# Mutating a minibinder against an AbiEi family antitoxin

The target was a type IV toxin-antitoxin system AbiEi family antitoxin domain-containing protein from Hyphomicrobiales.

Target sequence: MPGVAEEILKEVEKLPEGAVIRAKEFLHLGTRDAVDQAIKRLKDRNELMRIYPGAYVRPIKTRFGYRAPAPEKVVEGIAATTAETIVAHGAAAANSLGLTTQVPIKLVYLTSGRTRTFKLGAQVVELKRSSQWKLLPSHRAAGEAVRALDWIGERRAAQALTTLKQTLPESTIQDLIRLRPALPAWMSKSISQALVSHG

Starting binder sequence: SEKELFEKLYEELLEVVKKVKKVVGDGVKVKMRVVEKEGGKYSIQVDINAEKEDDYYDLVHMLNKAAEKFRKRNQ

Modelled complex:
Amino acid sequence: MPGVAEEILKEVEKLPEGAVIRAKEFLHLGTRDAVDQAIKRLKDRNELMRIYPGAYVRPIKTRFGYRAPAPEKVVEGIAATTAETIVAHGAAAANSLGLTTQVPIKLVYLTSGRTRTFKLGAQVVELKRSSQWKLLPSHRAAGEAVRALDWIGERRAAQALTTLKQTLPESTIQDLIRLRPALPAWMSKSISQALVSHG
Amino acid sequence: SEKELFEKLYEELLEVVKKVKKVVGDGVKVKMRVVEKEGGKYSIQVDINAEKEDDYYDLVHMLNKAAEKFRKRNQ
Repeated sequence: MPGVAEEILKEVEKLPEGAVIRAKEFLHLGTRDAVDQAIKRLKDRNELMRIYPGAYVRPIKTRFGYRAPAPEKVVEGIAATTAETIVAHGAAAANSLGLTTQVPIKLVYLTSGRTRTFKLGAQVVELKRSSQWKLLPSHRAAGEAVRALDWIGERRAAQALTTLKQTLPESTIQDLIRLRPALPAWMSKSISQALVSHG
Repeated sequence: SEKELFEKLYEELLEVVKKVKKVVGDGVKVKMRVVEKEGGKYSIQVDINAEKEDDYYDLVHMLNKAAEKFRKRNQ
């Protein structure tokens, strides 16, 4: 007899990687109790992974076995369900811009919501509440550059900005310049010195 | 010693990299080294360049899983 668990799995398999799954999305398939038991069964069979109470993600089948969904995809799924702004922070942001190539073991993301942690397989993900200027998504590449500069710090900012000037589109460089009023004083000064002033 | 522990971890992670490269080939390039940090602490720096995004995530997953098992065996 096809049960609620099999129906949930069929629907979940159609969802994109990182989609957050909650019991309330399957109440068309049965009572809340039946759905809860089905989800528990799927979790016990490793067909769902719990990331925090009441929230699940689908494991990804690979030629090397199963893995947790990519953290970036899960974070996107969380943002979609909670209306938070969540962006990469530190090494991950620098990695996307080529400032560092280290693979972080603990992943830190910045959020407009509350600070919290969860596990994705062997990885620990922290969502850290942060100031508005760190969460500037309307200038995606420029926002990533700001977060990378914040991670690198004032002492290394001049070199980092020289690198960014050589590697980023002019439009992104102009976006950085336009963002200066919203940025900390040291960062605004560094941007002015590297990207505007020639001395 | 702490250095010896990380050198053993390095060798285990290298075996993971070798297994993945047998399947993926030149689609993944990996550089690994043990790095001494301030205070006598160590880390393993892993630089991964992958042509396919999924190969990157798969390798990161396998490396993290192996590191976790290693840490549990050695406290």

All structures and binding outcomes described here came from computation, and none was measured.

Trial 1. N64M, in the binder's second helix, had a neutral predicted effect. Neither version settled into a reliable pose on the target, leaving no contacts to compare. The starting design remained the current lead.

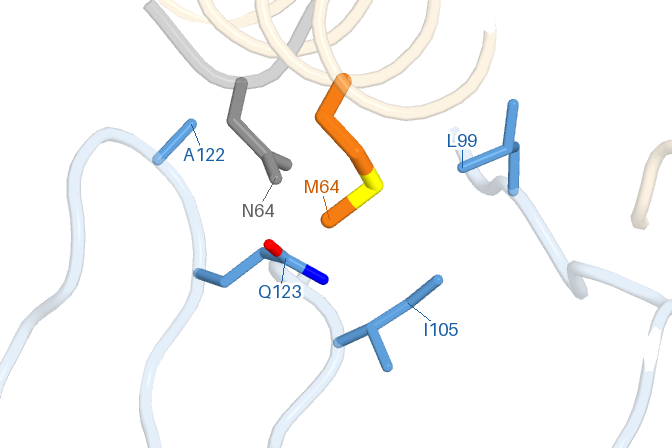
N64M near target L99, I105, A122 and Q123, with the old side chain in gray, the new one in orange and target residues in blue. Each close-up shows one of several predicted models, with close polar atoms joined by dashes; the text goes by what most predictions agree on, which may be fewer bonds.

Trial 2. D55N, V60R and R71V, all in the second helix, had a positive predicted effect and were carried forward. A defined pose emerged: N55 hydrogen-bonded to target R63, V71 rested on target T101, and R60 formed a salt bridge with target E72 while lying against target L97. Arginine's charged tip and long stem plausibly suited that acidic and hydrophobic pair, although no mutation was tested alone.

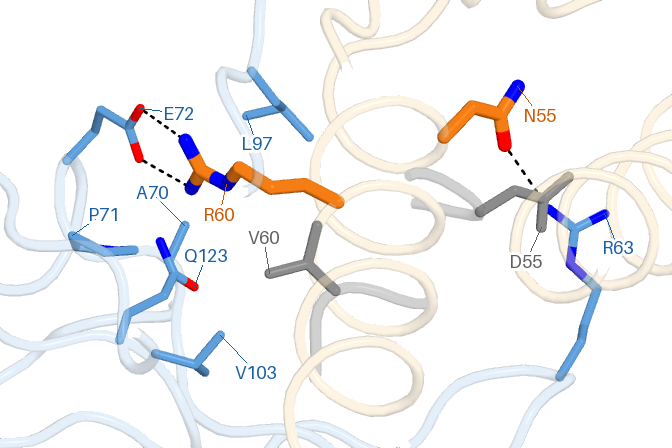
V60R and D55N, with target residues including R63, E72 and L97.

Trial 3. K19R, in the first helix, left the prediction essentially unchanged and was not kept. Neither lysine nor arginine touched the target consistently.

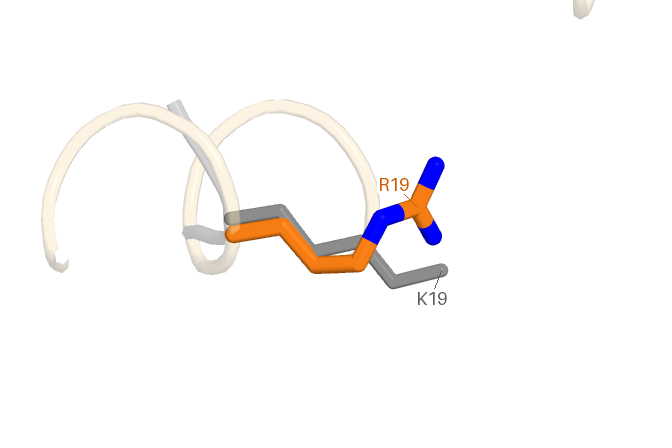
K19R, with no target residue near enough to draw.

Trial 4. V71R restored the starting arginine, and the predicted effect was positive. Valine had touched only target T101, whereas arginine lay along target T101, Q102 and P104 and hydrogen-bonded to the backbone of T100 and Q102. Its reach and hydrogen-bond donors probably suited this loop. Although hydrogen bonds to target N95 and S96 were lost elsewhere, this became the current lead.

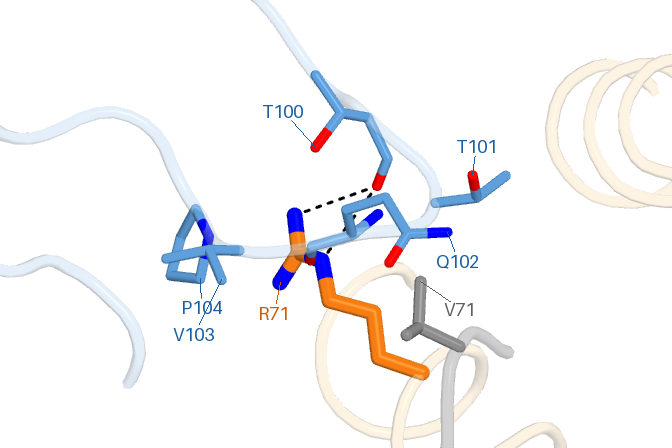
V71R beside target residues T100 to P104.

Trial 5. Pairing L5H in the first helix with M62V in the second had a negative predicted effect. H5 sat against target T101, which leucine had only grazed, and V62 still met target F64, as methionine had. Binder L9 and L13, however, lost their contacts along target L99 to T101. Poorer seating of the first helix may have been the cost, and both mutations were dropped.

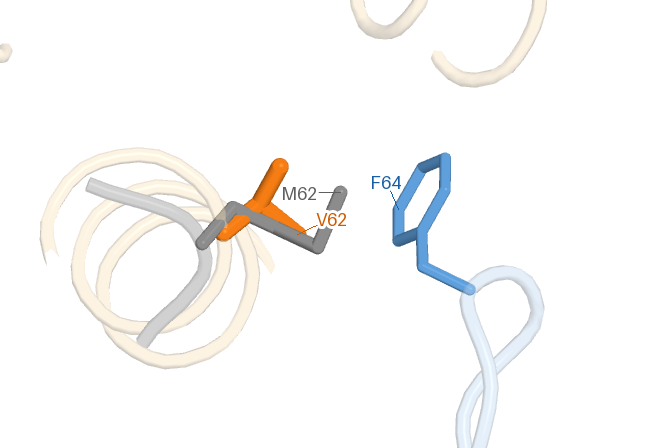
M62V next to target F64.

Trial 6. For H61Y, in the second helix, the predicted effect was strongly positive. Histidine had leaned on target R67 alone, while tyrosine also reached target A68, G121 and Q123. The larger ring appeared to span two separate stretches of the target chain. Binder D54 also gained a salt bridge with target R67, and Y61 joined the current lead.

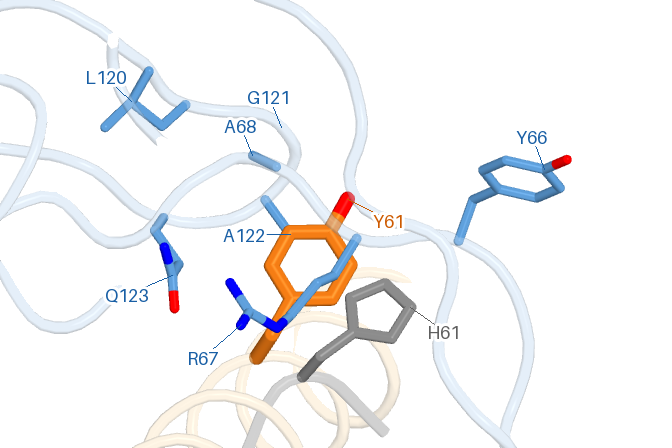
H61Y among target residues including R67, A68, G121 and Q123.

Trial 7. F6A in the first helix and the reversion N55D together had a positive predicted effect. Alanine gave up most of phenylalanine's contact with target T101, while aspartate turned a hydrogen bond with target R63 into a salt bridge. The charge pairing may have outweighed the lost packing, or the smaller side chain may have let the helix settle. Both were kept.

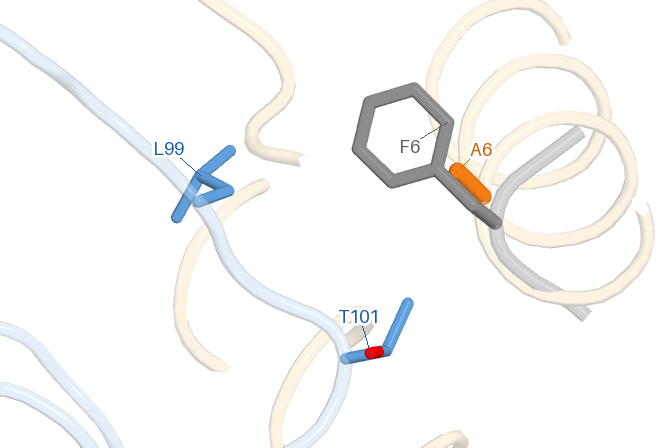
F6A near target L99 and T101.

Trial 8. The predicted effect of R71K was negative, so arginine stayed. Lysine still touched target T101 and found a hydrogen bond to the backbone of target V103, but lost the one to T100 and the packing along Q102 to P104. Positive charge alone seemed insufficient without arginine's broad, flat end group.

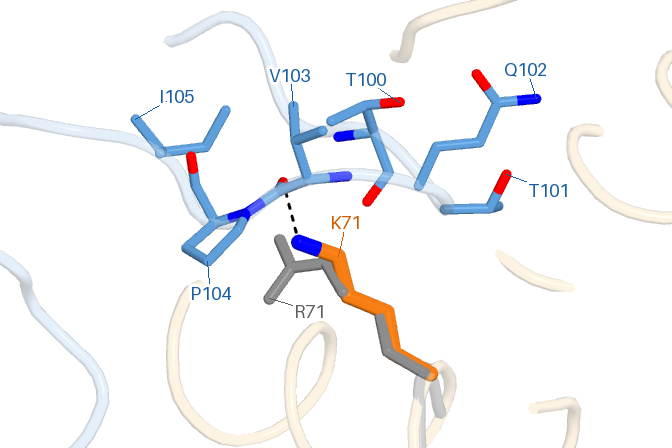
R71K beside target residues T100 to I105.

Trial 9. L5A, I44W and E53Y had a strongly negative predicted effect and were discarded. In the current lead, L5 touched target T101, I44 in the second strand paired its backbone with target L99, and E53 formed a salt bridge with target K73. The variant had no reliable pose at all. A bulky tryptophan could have disrupted the strand pairing, but lost packing or charge could also have been responsible.

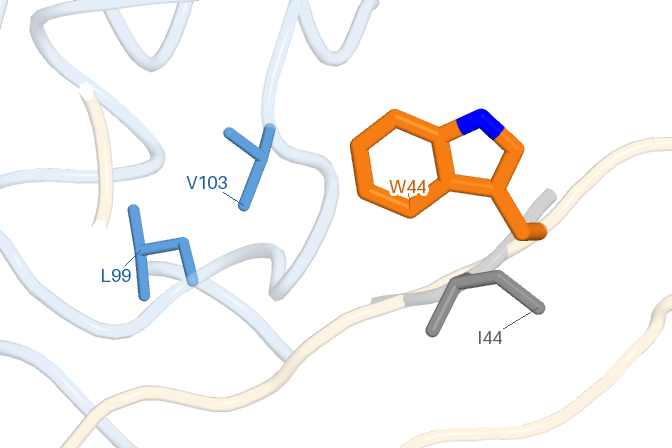
I44W near target L99 and V103.

Trial 10. With Y57N and L63V, both in the second helix, the predicted effect was strongly negative. Tyrosine had covered target R67 and A70, which asparagine only brushed, and valine lost leucine's faint contact with target L97 and L99. The binder shifted, shedding first-helix contacts with target T100 to Q102. One or both larger side chains probably supported the pose, and the current lead stood.

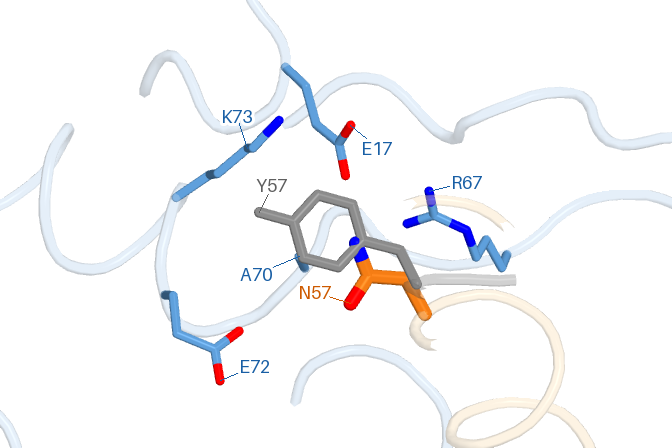
Y57N with target residues including R67 and A70.

Trial 11. D54E, in the second helix, was neutral in its predicted effect and was not adopted. Aspartate formed a salt bridge with target R67 but sat near the like charge of target E17, while glutamate merely skimmed R67. Losing an attraction and a repulsion together may have evened out.

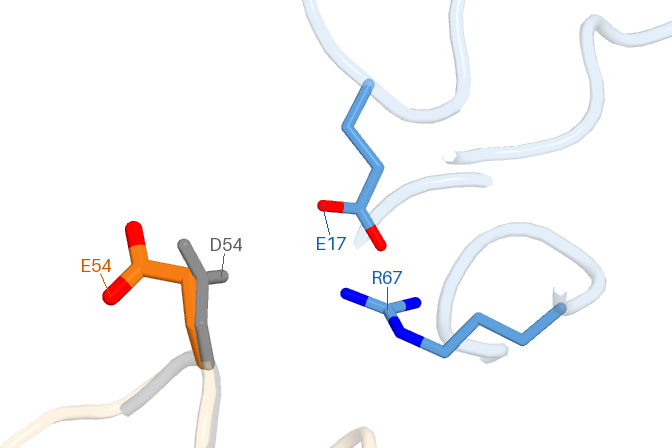
D54E with target E17 and R67.

Trial 12. Combining Y61I, M62G and R71M gave a strongly negative predicted effect. I61 kept target R67 but exchanged A68 and G121 for A70. G62 no longer reached target F64, and M71 lost the hydrogen bond to target T100 along with packing on V103 and P104. Glycine may also have loosened the helix. Blame could not be divided among the mutations, and none was kept.

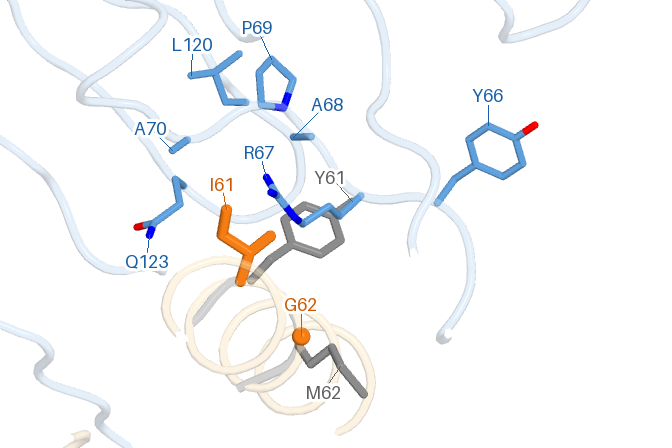
Y61I and M62G, with target residues including R67, A68 and A70.

Trial 13. R60S with N64V had a negative predicted effect, leaving the current lead in place. Serine lost the salt bridge to target E72 and most of the contact with target L97. Valine preserved asparagine's packing on target A122 and Q123 and added I105. That made the missing arginine the likelier cause, though it was not isolated.

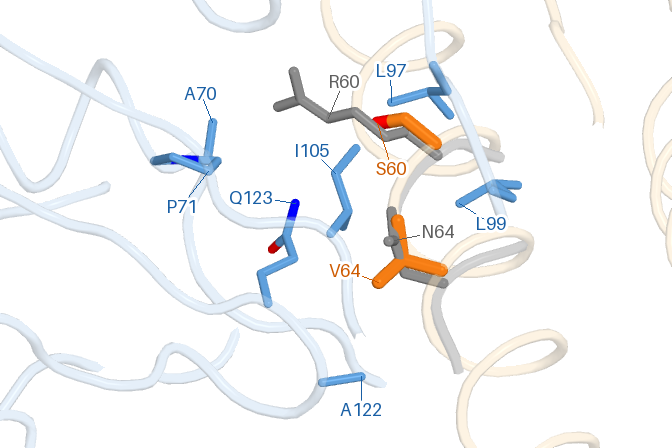
N64V and R60S, with target residues including L97, I105, A122 and Q123.

Trial 14. The predicted effect was negative for L9F and V20A in the first helix plus A67V in the second, and they were set aside. F9 added target L99 to its contacts and V67 added target I105, but A20 scarcely reached target F64, where valine had packed. Binder E2, L5 and V46 also lost contacts, suggesting that extra bulk may have unsettled the surrounding fit.

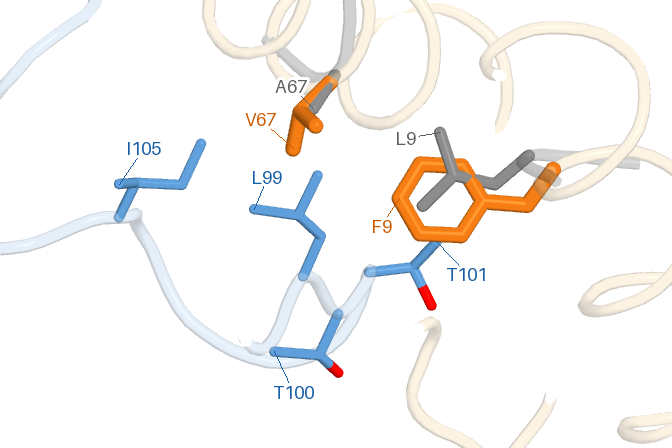
L9F and A67V near target L99, T100, T101 and I105.

Trial 15. R71P had a negative predicted effect and was rejected. Proline held none of arginine's contacts along target T100 to P104, and the binder moved, with V46 now pairing its backbone with target V103. Proline cannot donate hydrogen bonds and tends to distort helices, and either property could have mattered.

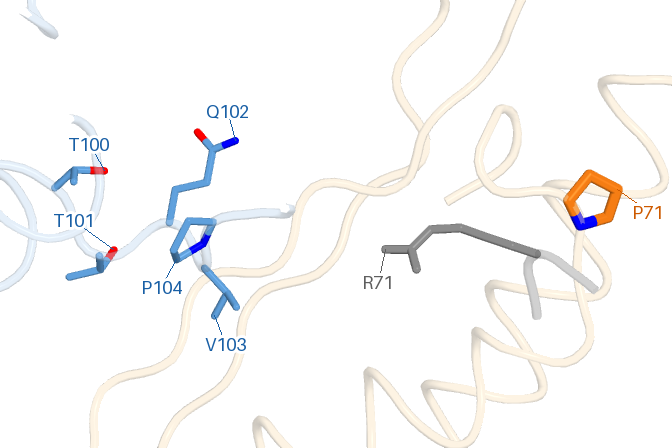
R71P beside target residues T100 to P104.

Trial 16. V20L, Q45K and M62E together had a neutral predicted effect and were not carried forward. L20 and E62 both maintained contact with target F64, while K45, in the second strand, lost glutamine's hydrogen bonds to target S96 and the L97 backbone. New contacts from binder V23 and V24 to target R63 and F64 may have compensated.

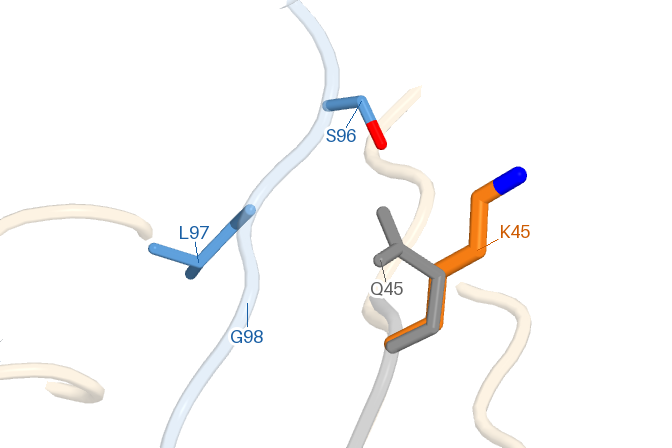
Q45K alongside target S96, L97 and G98.

Trial 17. For D58Q, Y61W and L63V, the predicted effect was negative. Q58 stayed on target T62 and F64 but traded a salt bridge with target R67 for a hydrogen bond to T62. W61 touched the same residues as tyrosine, and V63 lost its light contact with target L97 and L99. The pose shifted, as in trial 10, which also included L63V, so that mutation was a suspect alongside the lost charge.

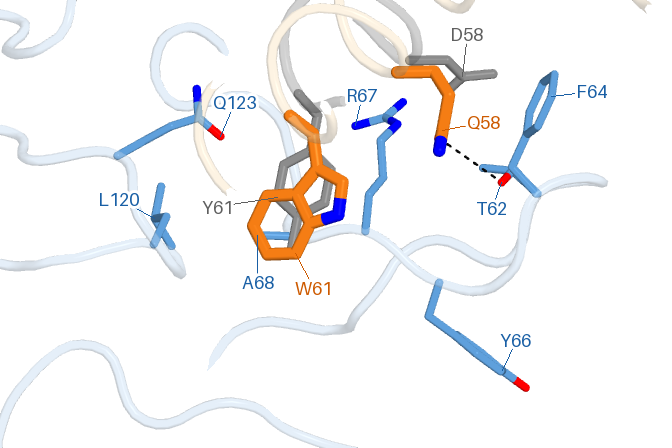
Y61W and D58Q, with target residues including T62, F64, R67 and A68.

The best design overall came from trial 7, and its predicted binding was far better than that of the start. It carried F6A, V60R and H61Y, with D55 and R71 back to their starting identities.

Final binder sequence: SEKELAEKLYEELLEVVKKVKKVVGDGVKVKMRVVEKEGGKYSIQVDINAEKEDDYYDLRYMLNKAAEKFRKRNQ

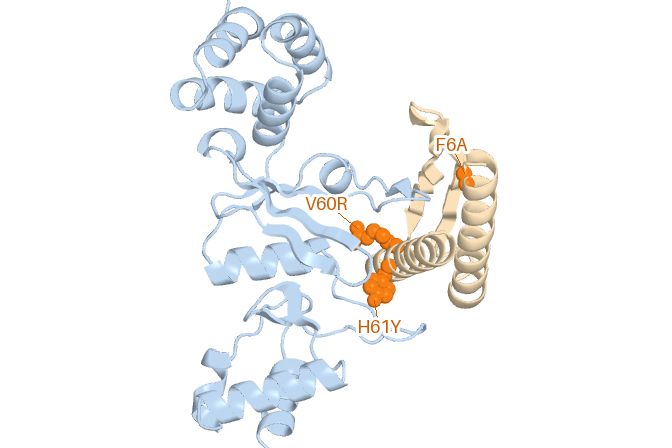
The whole final complex, with the target in pale blue, the binder in pale orange and side chains that differ from the start as orange spheres.

The predictions favored a binder whose second helix carried most of the interface. The clearest evidence, from single mutations, supported tyrosine at position 61, spanning target R67, A68 and G121, and arginine at position 71, holding the target's T100 to P104 loop. Combined mutations pointed less directly to complementary charges: binder R60 against target E72, and binder E53, D55 and D58 against target K73, R63 and R67, respectively.

Around these, the favored design laid an aromatic Y57 over target R67 and A70, paired the backbone of I44 and V46 with target L99 and L97, and placed side chains large enough to reach target F64 at positions 20 and 62. The predictions argued against valine, lysine or proline at position 71. More tentatively, they disfavored shrinking binder residues 57, 60, 62 or 63, or adding bulk at 9, 44 or 67.